# Mutating a minibinder against the methyltransferase RsmD

Let's begin with a phenylalanine, a hydrophobic ring on a helix otherwise rich in charged side chains. It belongs to our target, the bacterial 16S rRNA (guanine(966)-N(2))-methyltransferase RsmD, and our 89-residue minibinder started out lying across it. Nobody measured binding here: every structure and outcome was a computed prediction.

Here is the target: MRIVAGSARGRRLVSPKDDSIRPTADRVKEAIFSIIGPCIHSSYVLDLFAGTGSLGLEAISRGAEFVTFVEKNPGSLKVLRENIKLAGFAAQSEVLSIDALRALKGFNRANRLFDLIFIDPPYGDNLYEKTLFSIDRYGIIRNGGLIIIEHPHWLGLDGIFKRFVPVKNKKYGSTAISILTRRDDNEDSSISGKF

And here is the starting binder: MRRRMSDEDLARAKEELRRLFESGRISDETAERLIERAADYDDDDALFALYKEFKKQVERYMPEDSDEWIDLFMDVAREAARRLARRRR

Folding the sequences together gives this model.
């Protein structure tokens, strides 16, 4: 597993020892960052189901200001921390060893906003919708921010929440990448007209 | 942006959601119990479960108005989250 571009291009990262964690293929990472590239520089990024940290570390290498990595699995945390060290990005990284949804609640309480959020949960289509519900509810993605979701190709994520407008959907075999943007709050004023 | 939900707006929105549950157009679930859990909004699992059931019911029984009802639910959920963020550390 390697960092594909940027300041740490070609840097080797530790791969998972078992097959339960599948890292994002280099081709898929290149495609994601080609699409979101204009948004990376000086961005605050959330890698919400960080795993090995592949996406978040790539973002730092390409000029992201700071990445918060969220991961609760002890084996994955060990790999993630080693990869942050190997990449040389300790100063641009924060690791939270906590459940992803509990992390989102904490970001709301701390009034934290992110420019980019990566979502690649381990299992189950229910966790995708629940995560998006929580991001919408807690408002932790800035207006115009991007949510990048790696998901099974058959899972429809378009139009689930009005605040998240689809930008791109691309298929890579059995998986797909969906990119959503948070639209402006000014267009979300319907409640004041109802009462 | 000007504040969109006063205490009165929020209370009115919650009451409208409660009346929908009590109308008999939505399933026999104990509407008051579900609304009590949503009113706390501290229990994310319960609120998401309520959201899923609410969405299923309005899409099934009132498809022509379901988007407006789901929007109202989400407006309440977002306002509750904003207020929790202001009150705590």
């Amino acid at each position: 597993m390697r960092i594909v571009a940027g300041s740490a291009r070609g840097r080797r990262l530790v791969s998972p020892k078992d097959d339960s964690i599948r890292p994002t293929a280099d081709r898929v990472k290149e495609a994601i960052f080609s699409i979101i590239g204009p948004c990376i520089h000086s961005s605050y990024v959330l890698d919400l189901f960080a795993g090995t940290g592949s996406l978040g570390l790539e973002a730092i290498s390409r000029g992201a200001e700071f990445v918060t990595f969220v991961e609760k699995n002890p084996g994955s945390l060990k790999v993630l921390r080693e990869n942050i060290k190997l990449a040389g990005f300790a100063a641009q990284s924060e690791v939270l060893s906590i459940d992803a949804l509990r992390a989102l609640k904490g970001f709301n309480r701390a009034n934290r906003l992110f420019d980019l959020i990566f979502i690649d949960p381990p299992y189950g289509d229910n966790l995708y919708e629940k995560t998006l519900f929580s991001i919408d509810r807690y408002g932790i993605i800035r207006n115009g921010g991007l949510i990048i979701i790696e998901h099974p190709h058959w899972l429809g994520l378009d139009g689930i929440f009005k605040r998240f407008v689809p930008v791109k959907n691309k298929k890579y075999g059995s998986t797909a990448i969906s990119i959503l943007t948070r639209r402006d709050d000014n267009e979300d004023s319907s409640i004041s007209g109802k009462f | 942006m000007r504040r969109r939900m006063s205490d009165e707006d929020l209370a009115r929105a919650k009451e409208e959601l409660r009346r929908l549950f009590e109308s008999g157009r939505i399933s026999d679930e104990t509407a008051e119990r579900l609304i009590e859990r949503a009113a706390d909004y501290d229990d994310d699992d319960a609120l998401f479960a309520l959201y899923k059931e609410f969405k299923k019911q309005v899409e099934r029984y009132m498809p022509e108005d379901s988007d407006e009802w789901i929007d109202l639910f989400m407006d309440v959920a977002r306002e509750a989250a904003r207020r929790l963020a202001r009150r705590r550390r």

That ring, target Phe133, met binder Leu47, Phe48 and Tyr51 from helix 3, and Phe73 and Met74 from helix 4. Around it, target Glu129, Lys130, Asp136 and Arg137 formed salt bridges with the binder. A script chose the mutations, and each design was compared with the parent sequence, meaning the best one so far.

## A77D

Variant A77D had a far lower predicted affinity than the parent sequence. Binder Ala77, in helix 4, had rested against target Arg137 and hydrogen-bonded to it through the backbone. Aspartate beside arginine sounds attractive, yet no reliable complex emerged. Perhaps this spot was too tight for a carboxylate.

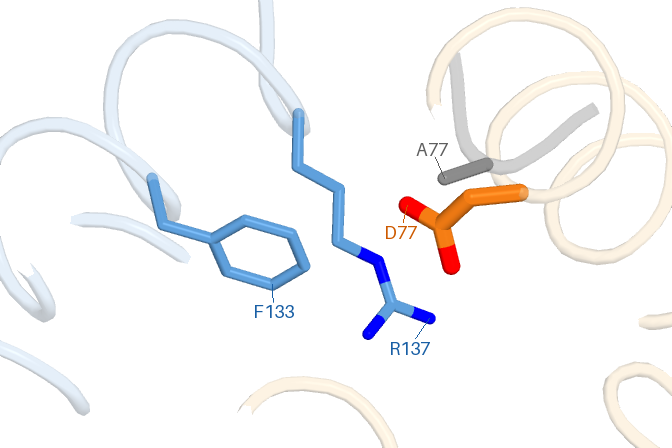
A77D beside target Phe133 and Arg137, with the old side chain in gray, the new one in orange and target residues in blue. Only one of the repeated predictions is pictured each time, with dashes for its possible hydrogen bonds; the description keeps to bonds found in a majority of the models.

## D75F

As for D75F, the binder ended up binding far worse in the prediction. Its Asp75, in helix 4, had only grazed target Ile191, and with phenylalanine its placement became uncertain. So faint a contact did not explain so large a loss.

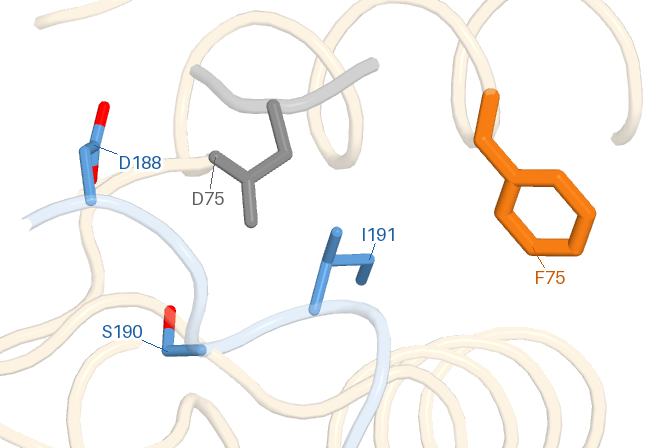
D75F laid onto the earlier pose, near target Asp188, Ser190 and Ile191.

## K52Q

With K52Q included, the binder was predicted to outbind the parent sequence. Its Lys52, in helix 3, had formed a salt bridge with target Glu129, whereas glutamine just brushed target Asn126 and Glu129. The bridge may have been dispensable because binder Lys55 also paired with Glu129, though that alone would not explain a gain. K52Q was carried forward.

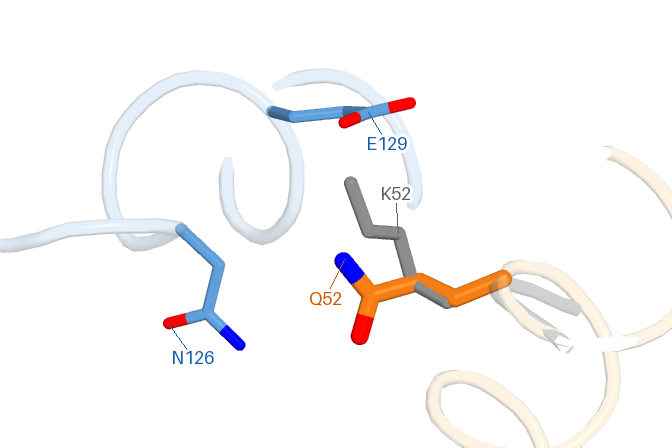
K52Q beside target Asn126 and Glu129.

## R78Q

Variant R78Q fell far below the parent sequence in modelled affinity. Binder Arg78, in helix 4, had bridged to target Asp136 and leaned on Arg137 and Arg163. Glutamine kept only the Arg137 contact. The binder shifted, pairing its Asp75 with target Arg163 but bringing its Arg88 near the like-charged target Arg109. The Asp136 bridge was probably worth more than any relief from repulsion by Arg163.

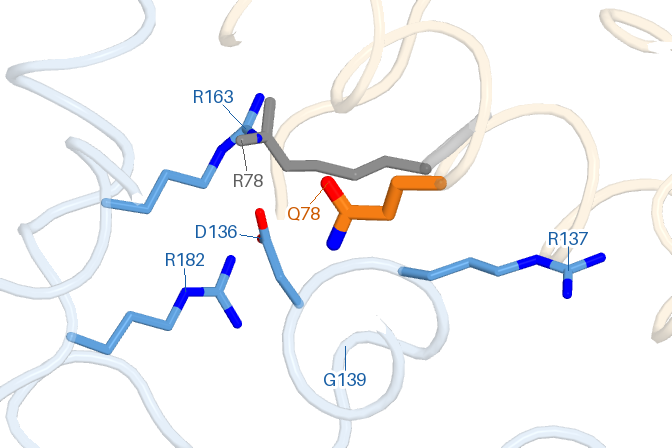
R78Q among target Asp136, Arg137, Arg163 and Arg182.

## D45G

As for D45G, predicted binding ended up much weaker. Binder Asp45, early in helix 3, had paired with target Lys130, and the glycine variant found no convincing position. Glycine removes the charge and tends to loosen helices, so either effect could have been responsible.

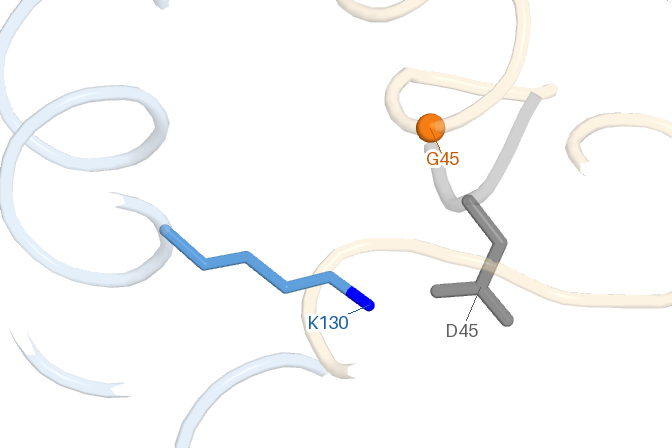
D45G laid onto the earlier pose, beside target Lys130.

## F48N

Carrying F48N, the binder was expected to underperform the parent sequence badly. Its Phe48, in helix 3, had nestled against target Glu129, Lys130 and Phe133. With asparagine, the docking was unresolved. A small polar amide presumably could not replace a ring covering both an aromatic neighbour and the carbon stems of charged residues.

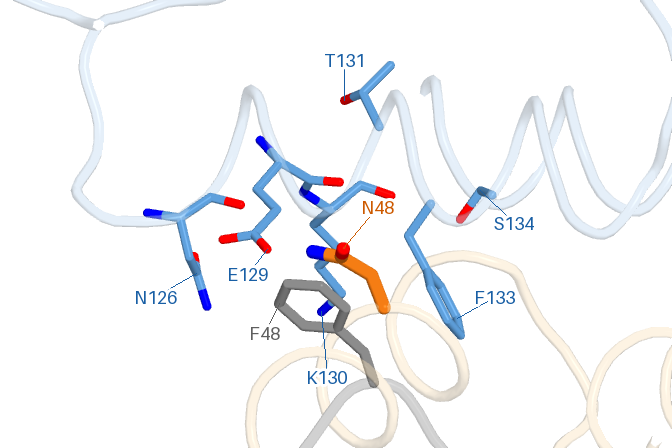
F48N laid onto the earlier pose, facing target Glu129, Lys130 and Phe133.

## F48Y

Variant F48Y also had a far lower computed affinity than the parent sequence. Tyrosine preserved the ring that had met target Phe133, yet gave no dependable complex. The only difference was a hydroxyl, which suggests that this site lacked either room or a partner for a polar tip.

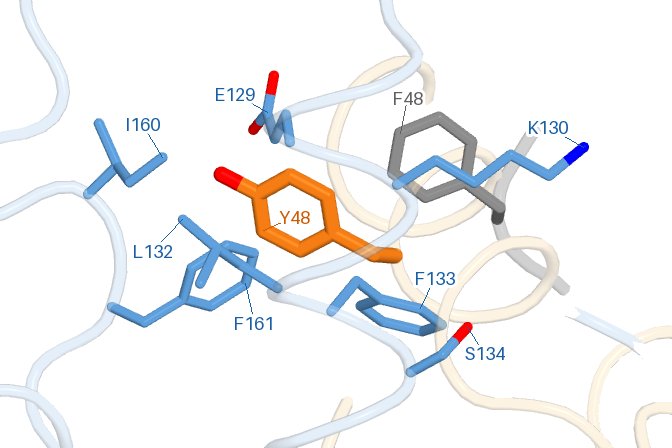
F48Y laid onto the earlier pose, near target Glu129, Lys130, Phe133 and Phe161.

## K55Q

As for K55Q, the binder came out binding much worse in the model. Its Lys55, in helix 3, had bridged to target Glu129, and glutamine left the arrangement in doubt. Remember that binder Lys52 was already gone, so this mutation probably deprived Glu129 of its remaining positive partner.

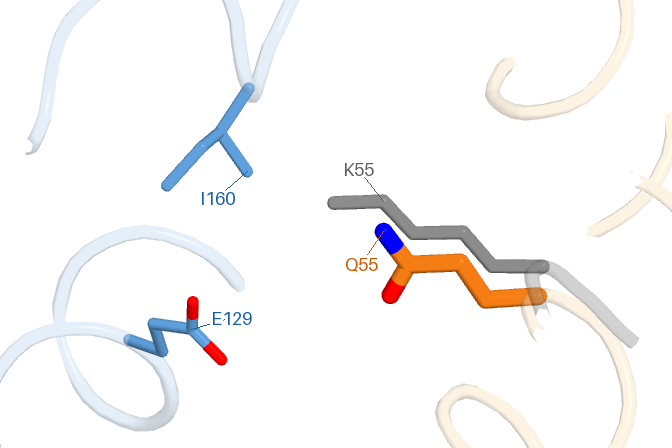
K55Q beside target Glu129 and Ile160.

## L72E and R78L

With L72E and R78L together, predicted binding fell far short of the parent sequence. Both lay in helix 4, where position 72 had no lasting target contact in either the parent or the variant. Leu78 merely skimmed the target around Asp136, giving up the salt bridge, and backbone hydrogen bonds to target Lys105, Asn108 and Arg137 disappeared. That echoed R78Q, but the blame could not be divided between the mutations.

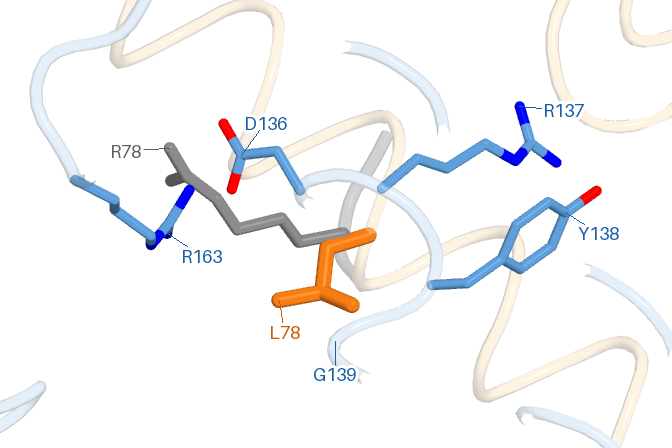
R78L among target Asp136, Arg137, Tyr138, Gly139 and Arg163.

## Q52E

Variant Q52E showed much lower predicted affinity than the parent sequence. Binder Gln52 had lightly touched target Asn126 and Glu129, and glutamate yielded no trustworthy placement. Since both lysine and glutamine had been accommodated, repulsion from Glu129 was a plausible cause.

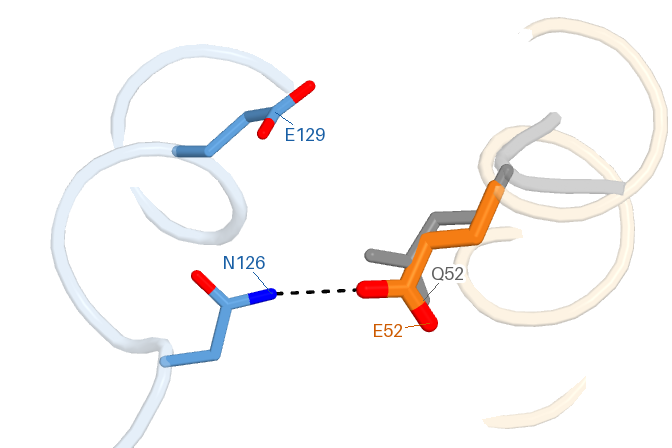
Q52E beside target Asn126 and Glu129.

## E68D

As for E68D, modelled binding ended up far weaker. Binder Glu68, near the start of helix 4, had made no persistent contact in the parent sequence, yet shortening it left the binder without a clear position. The contacts offered no explanation.

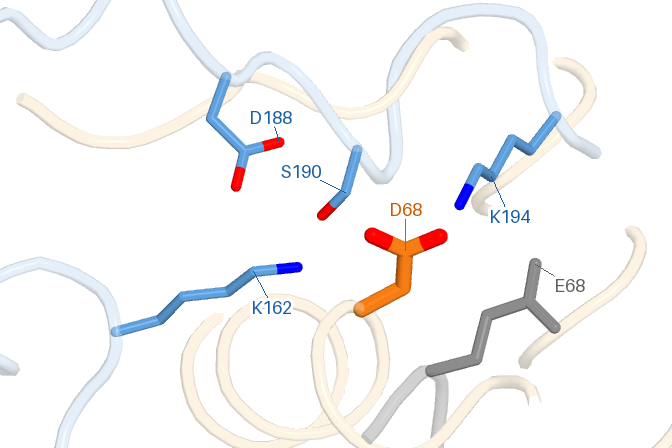
E68D laid onto the earlier pose, near target Lys162, Asp188 and Lys194.

## D44Y and A77Q

With D44Y and A77Q included, the binder was predicted to trail the parent sequence by a wide margin. Its Asp44, in helix 3, had formed a salt bridge with target Arg137 and a hydrogen bond with Tyr138, while its Ala77 met Arg137 from helix 4. No credible complex remained. Lost charge or added bulk could have disturbed that arginine's surroundings.

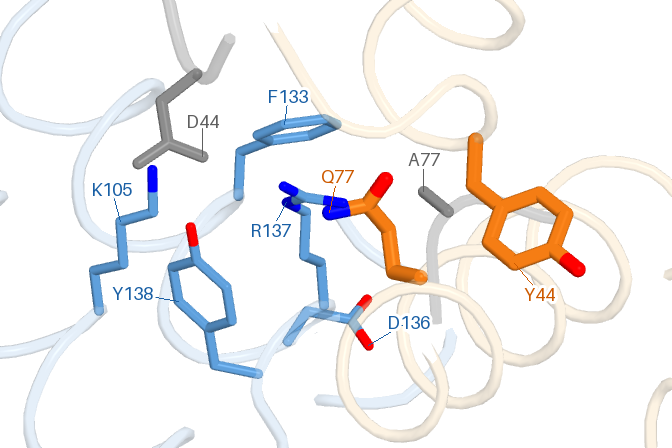
D44Y and A77Q laid onto the earlier pose, around target Lys105, Arg137 and Tyr138.

## D44W

Variant D44W was far below the parent sequence in computed affinity. This time binder Asp44 changed alone, and that sufficed to make the docking unreliable. A bulky, neutral ring apparently could not stand in for a carboxylate engaging target Arg137 and Tyr138.

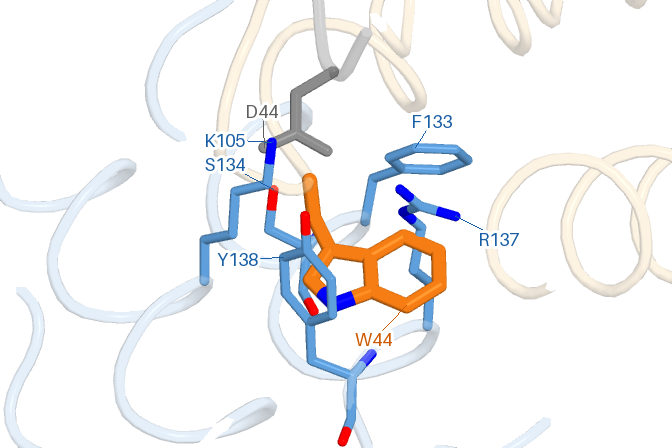
D44W laid onto the earlier pose, near target Lys105, Arg137 and Tyr138.

## K55E

As for K55E, the binder ended up with much poorer predicted binding. An acid replaced the lysine that had paired with target Glu129, and no settled arrangement appeared. Repulsion may have contributed, although K55Q suggested that losing the positive charge was enough.

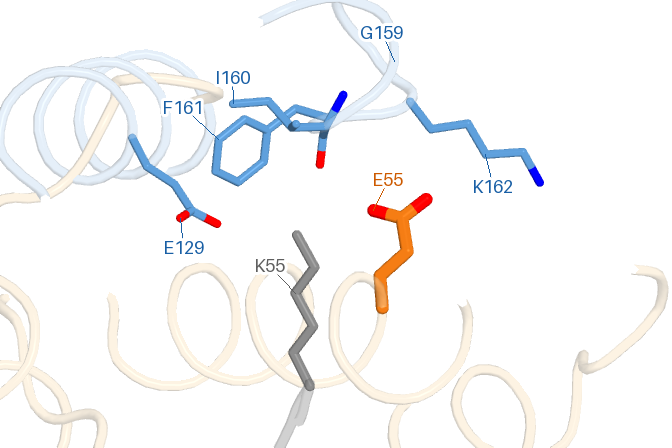
K55E laid onto the earlier pose, near target Glu129, Ile160 and Phe161.

## F48D

Once F48D was included, the binder was expected to bind far more weakly than the parent sequence. Without the ring against target Glu129, Lys130 and Phe133, it could not be placed with any certainty. Together with asparagine and tyrosine, aspartate pointed to a need for a large, wholly nonpolar side chain here.

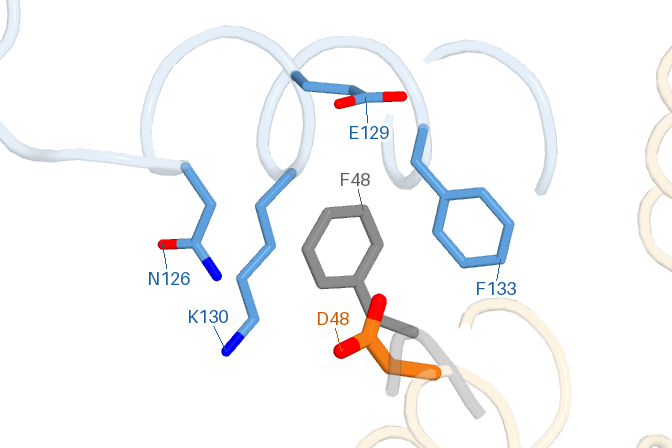
F48D laid onto the earlier pose, facing target Asn126, Glu129, Lys130 and Phe133.

## A77D on the K52Q background

Variant A77D again had far lower predicted affinity than the parent sequence, which now carried Gln52. Binder Ala77 had still sat against target Arg137, and aspartate again left the complex ill-defined, consistent with a cramped site.

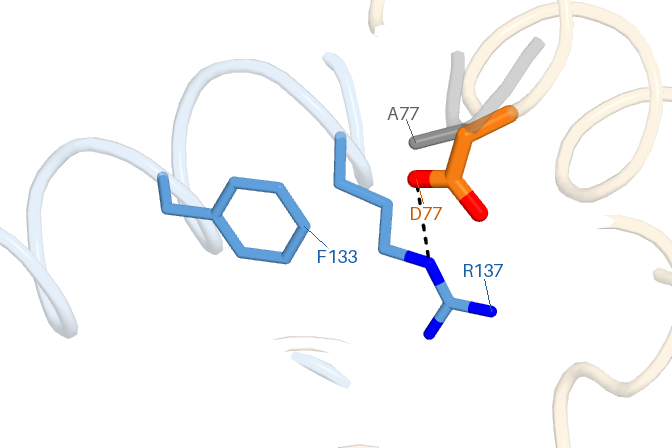
A77D beside target Phe133 and Arg137.

## L47A

As for L47A, the binder ended up binding better in the prediction. Its Leu47, in helix 3, had touched target Phe133 and Arg137, while alanine kept only Phe133. The binder moved, so that its Ser66 hydrogen-bonded to target Lys162 and its Asp67 bridged to target Arg183. In exchange, binder Asp71 lost its bridge to Lys162, Ala77 its hydrogen bond to Arg137, and Arg78 its packing against target Arg163. The smaller side chain may have let the helices settle more comfortably. L47A joined K52Q in the parent sequence.

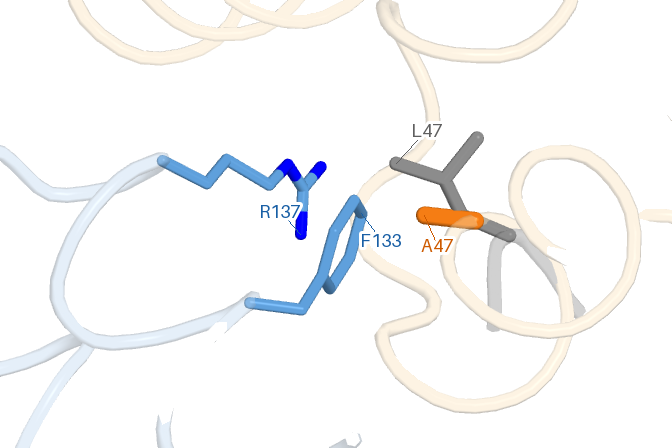
L47A beside target Phe133 and Arg137.

## D28P and L72F

With D28P and L72F included, the binder was predicted to outbind the parent sequence. Neither old residue had held a consistent target contact in that parent. Now binder Pro28, in helix 2, lay against target Phe195, and binder Phe72, in helix 4, against target Ile191. Binder Phe48 also reached target Asn126, while the Ser66 hydrogen bond and the Asp67 bridge to Arg183 were lost. Nonpolar packing against the target's C-terminal end probably helped, but neither mutation was tested alone. Both were kept.

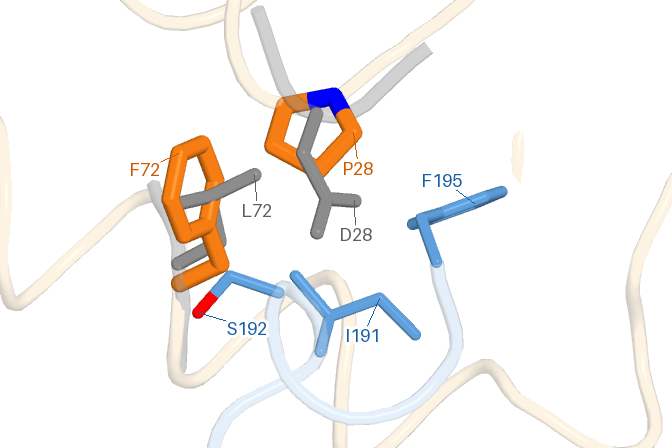
D28P and L72F near target Ile191, Ser192 and Phe195, with the old binder laid onto the new pose.

## D28P, L47A, K52Q and L72F together

That last design was the best overall, with predicted binding far better than at the start.

Here is its sequence: MRRRMSDEDLARAKEELRRLFESGRISPETAERLIERAADYDDDDAAFALYQEFKKQVERYMPEDSDEWIDFFMDVAREAARRLARRRR

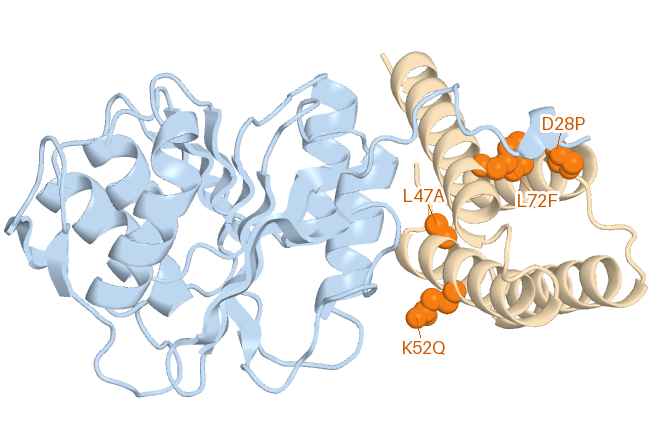
The final complex, with the target in pale blue, the binder in pale orange and side chains that differ from the start as orange spheres.

So what did this target want from a binder? The predictions favored a hydrophobic centre on target Phe133, built from binder Ala47, Phe48, Tyr51, Phe73 and Met74. Position 48 did best as phenylalanine, and positions 47 and 77 as small alanines, while the rest of that centre went untested.

Around it, they favored complementary charges: binder Asp44 for target Arg137 and Lys105, Asp45 for Lys130, Lys55 for Glu129, and Arg78 for Asp136. At the edges, they preferred a neutral glutamine at binder position 52 and, as a pair, nonpolar Pro28 and Phe72 against target Phe195 and Ile191.

The predictions argued against removing those charges, putting polar groups at binder position 48, or placing an acid at 52 or 77. They also favored keeping binder Glu68 and Asp75, which looked nearly idle when mutated but ended up bridging to target Lys194 and Arg163.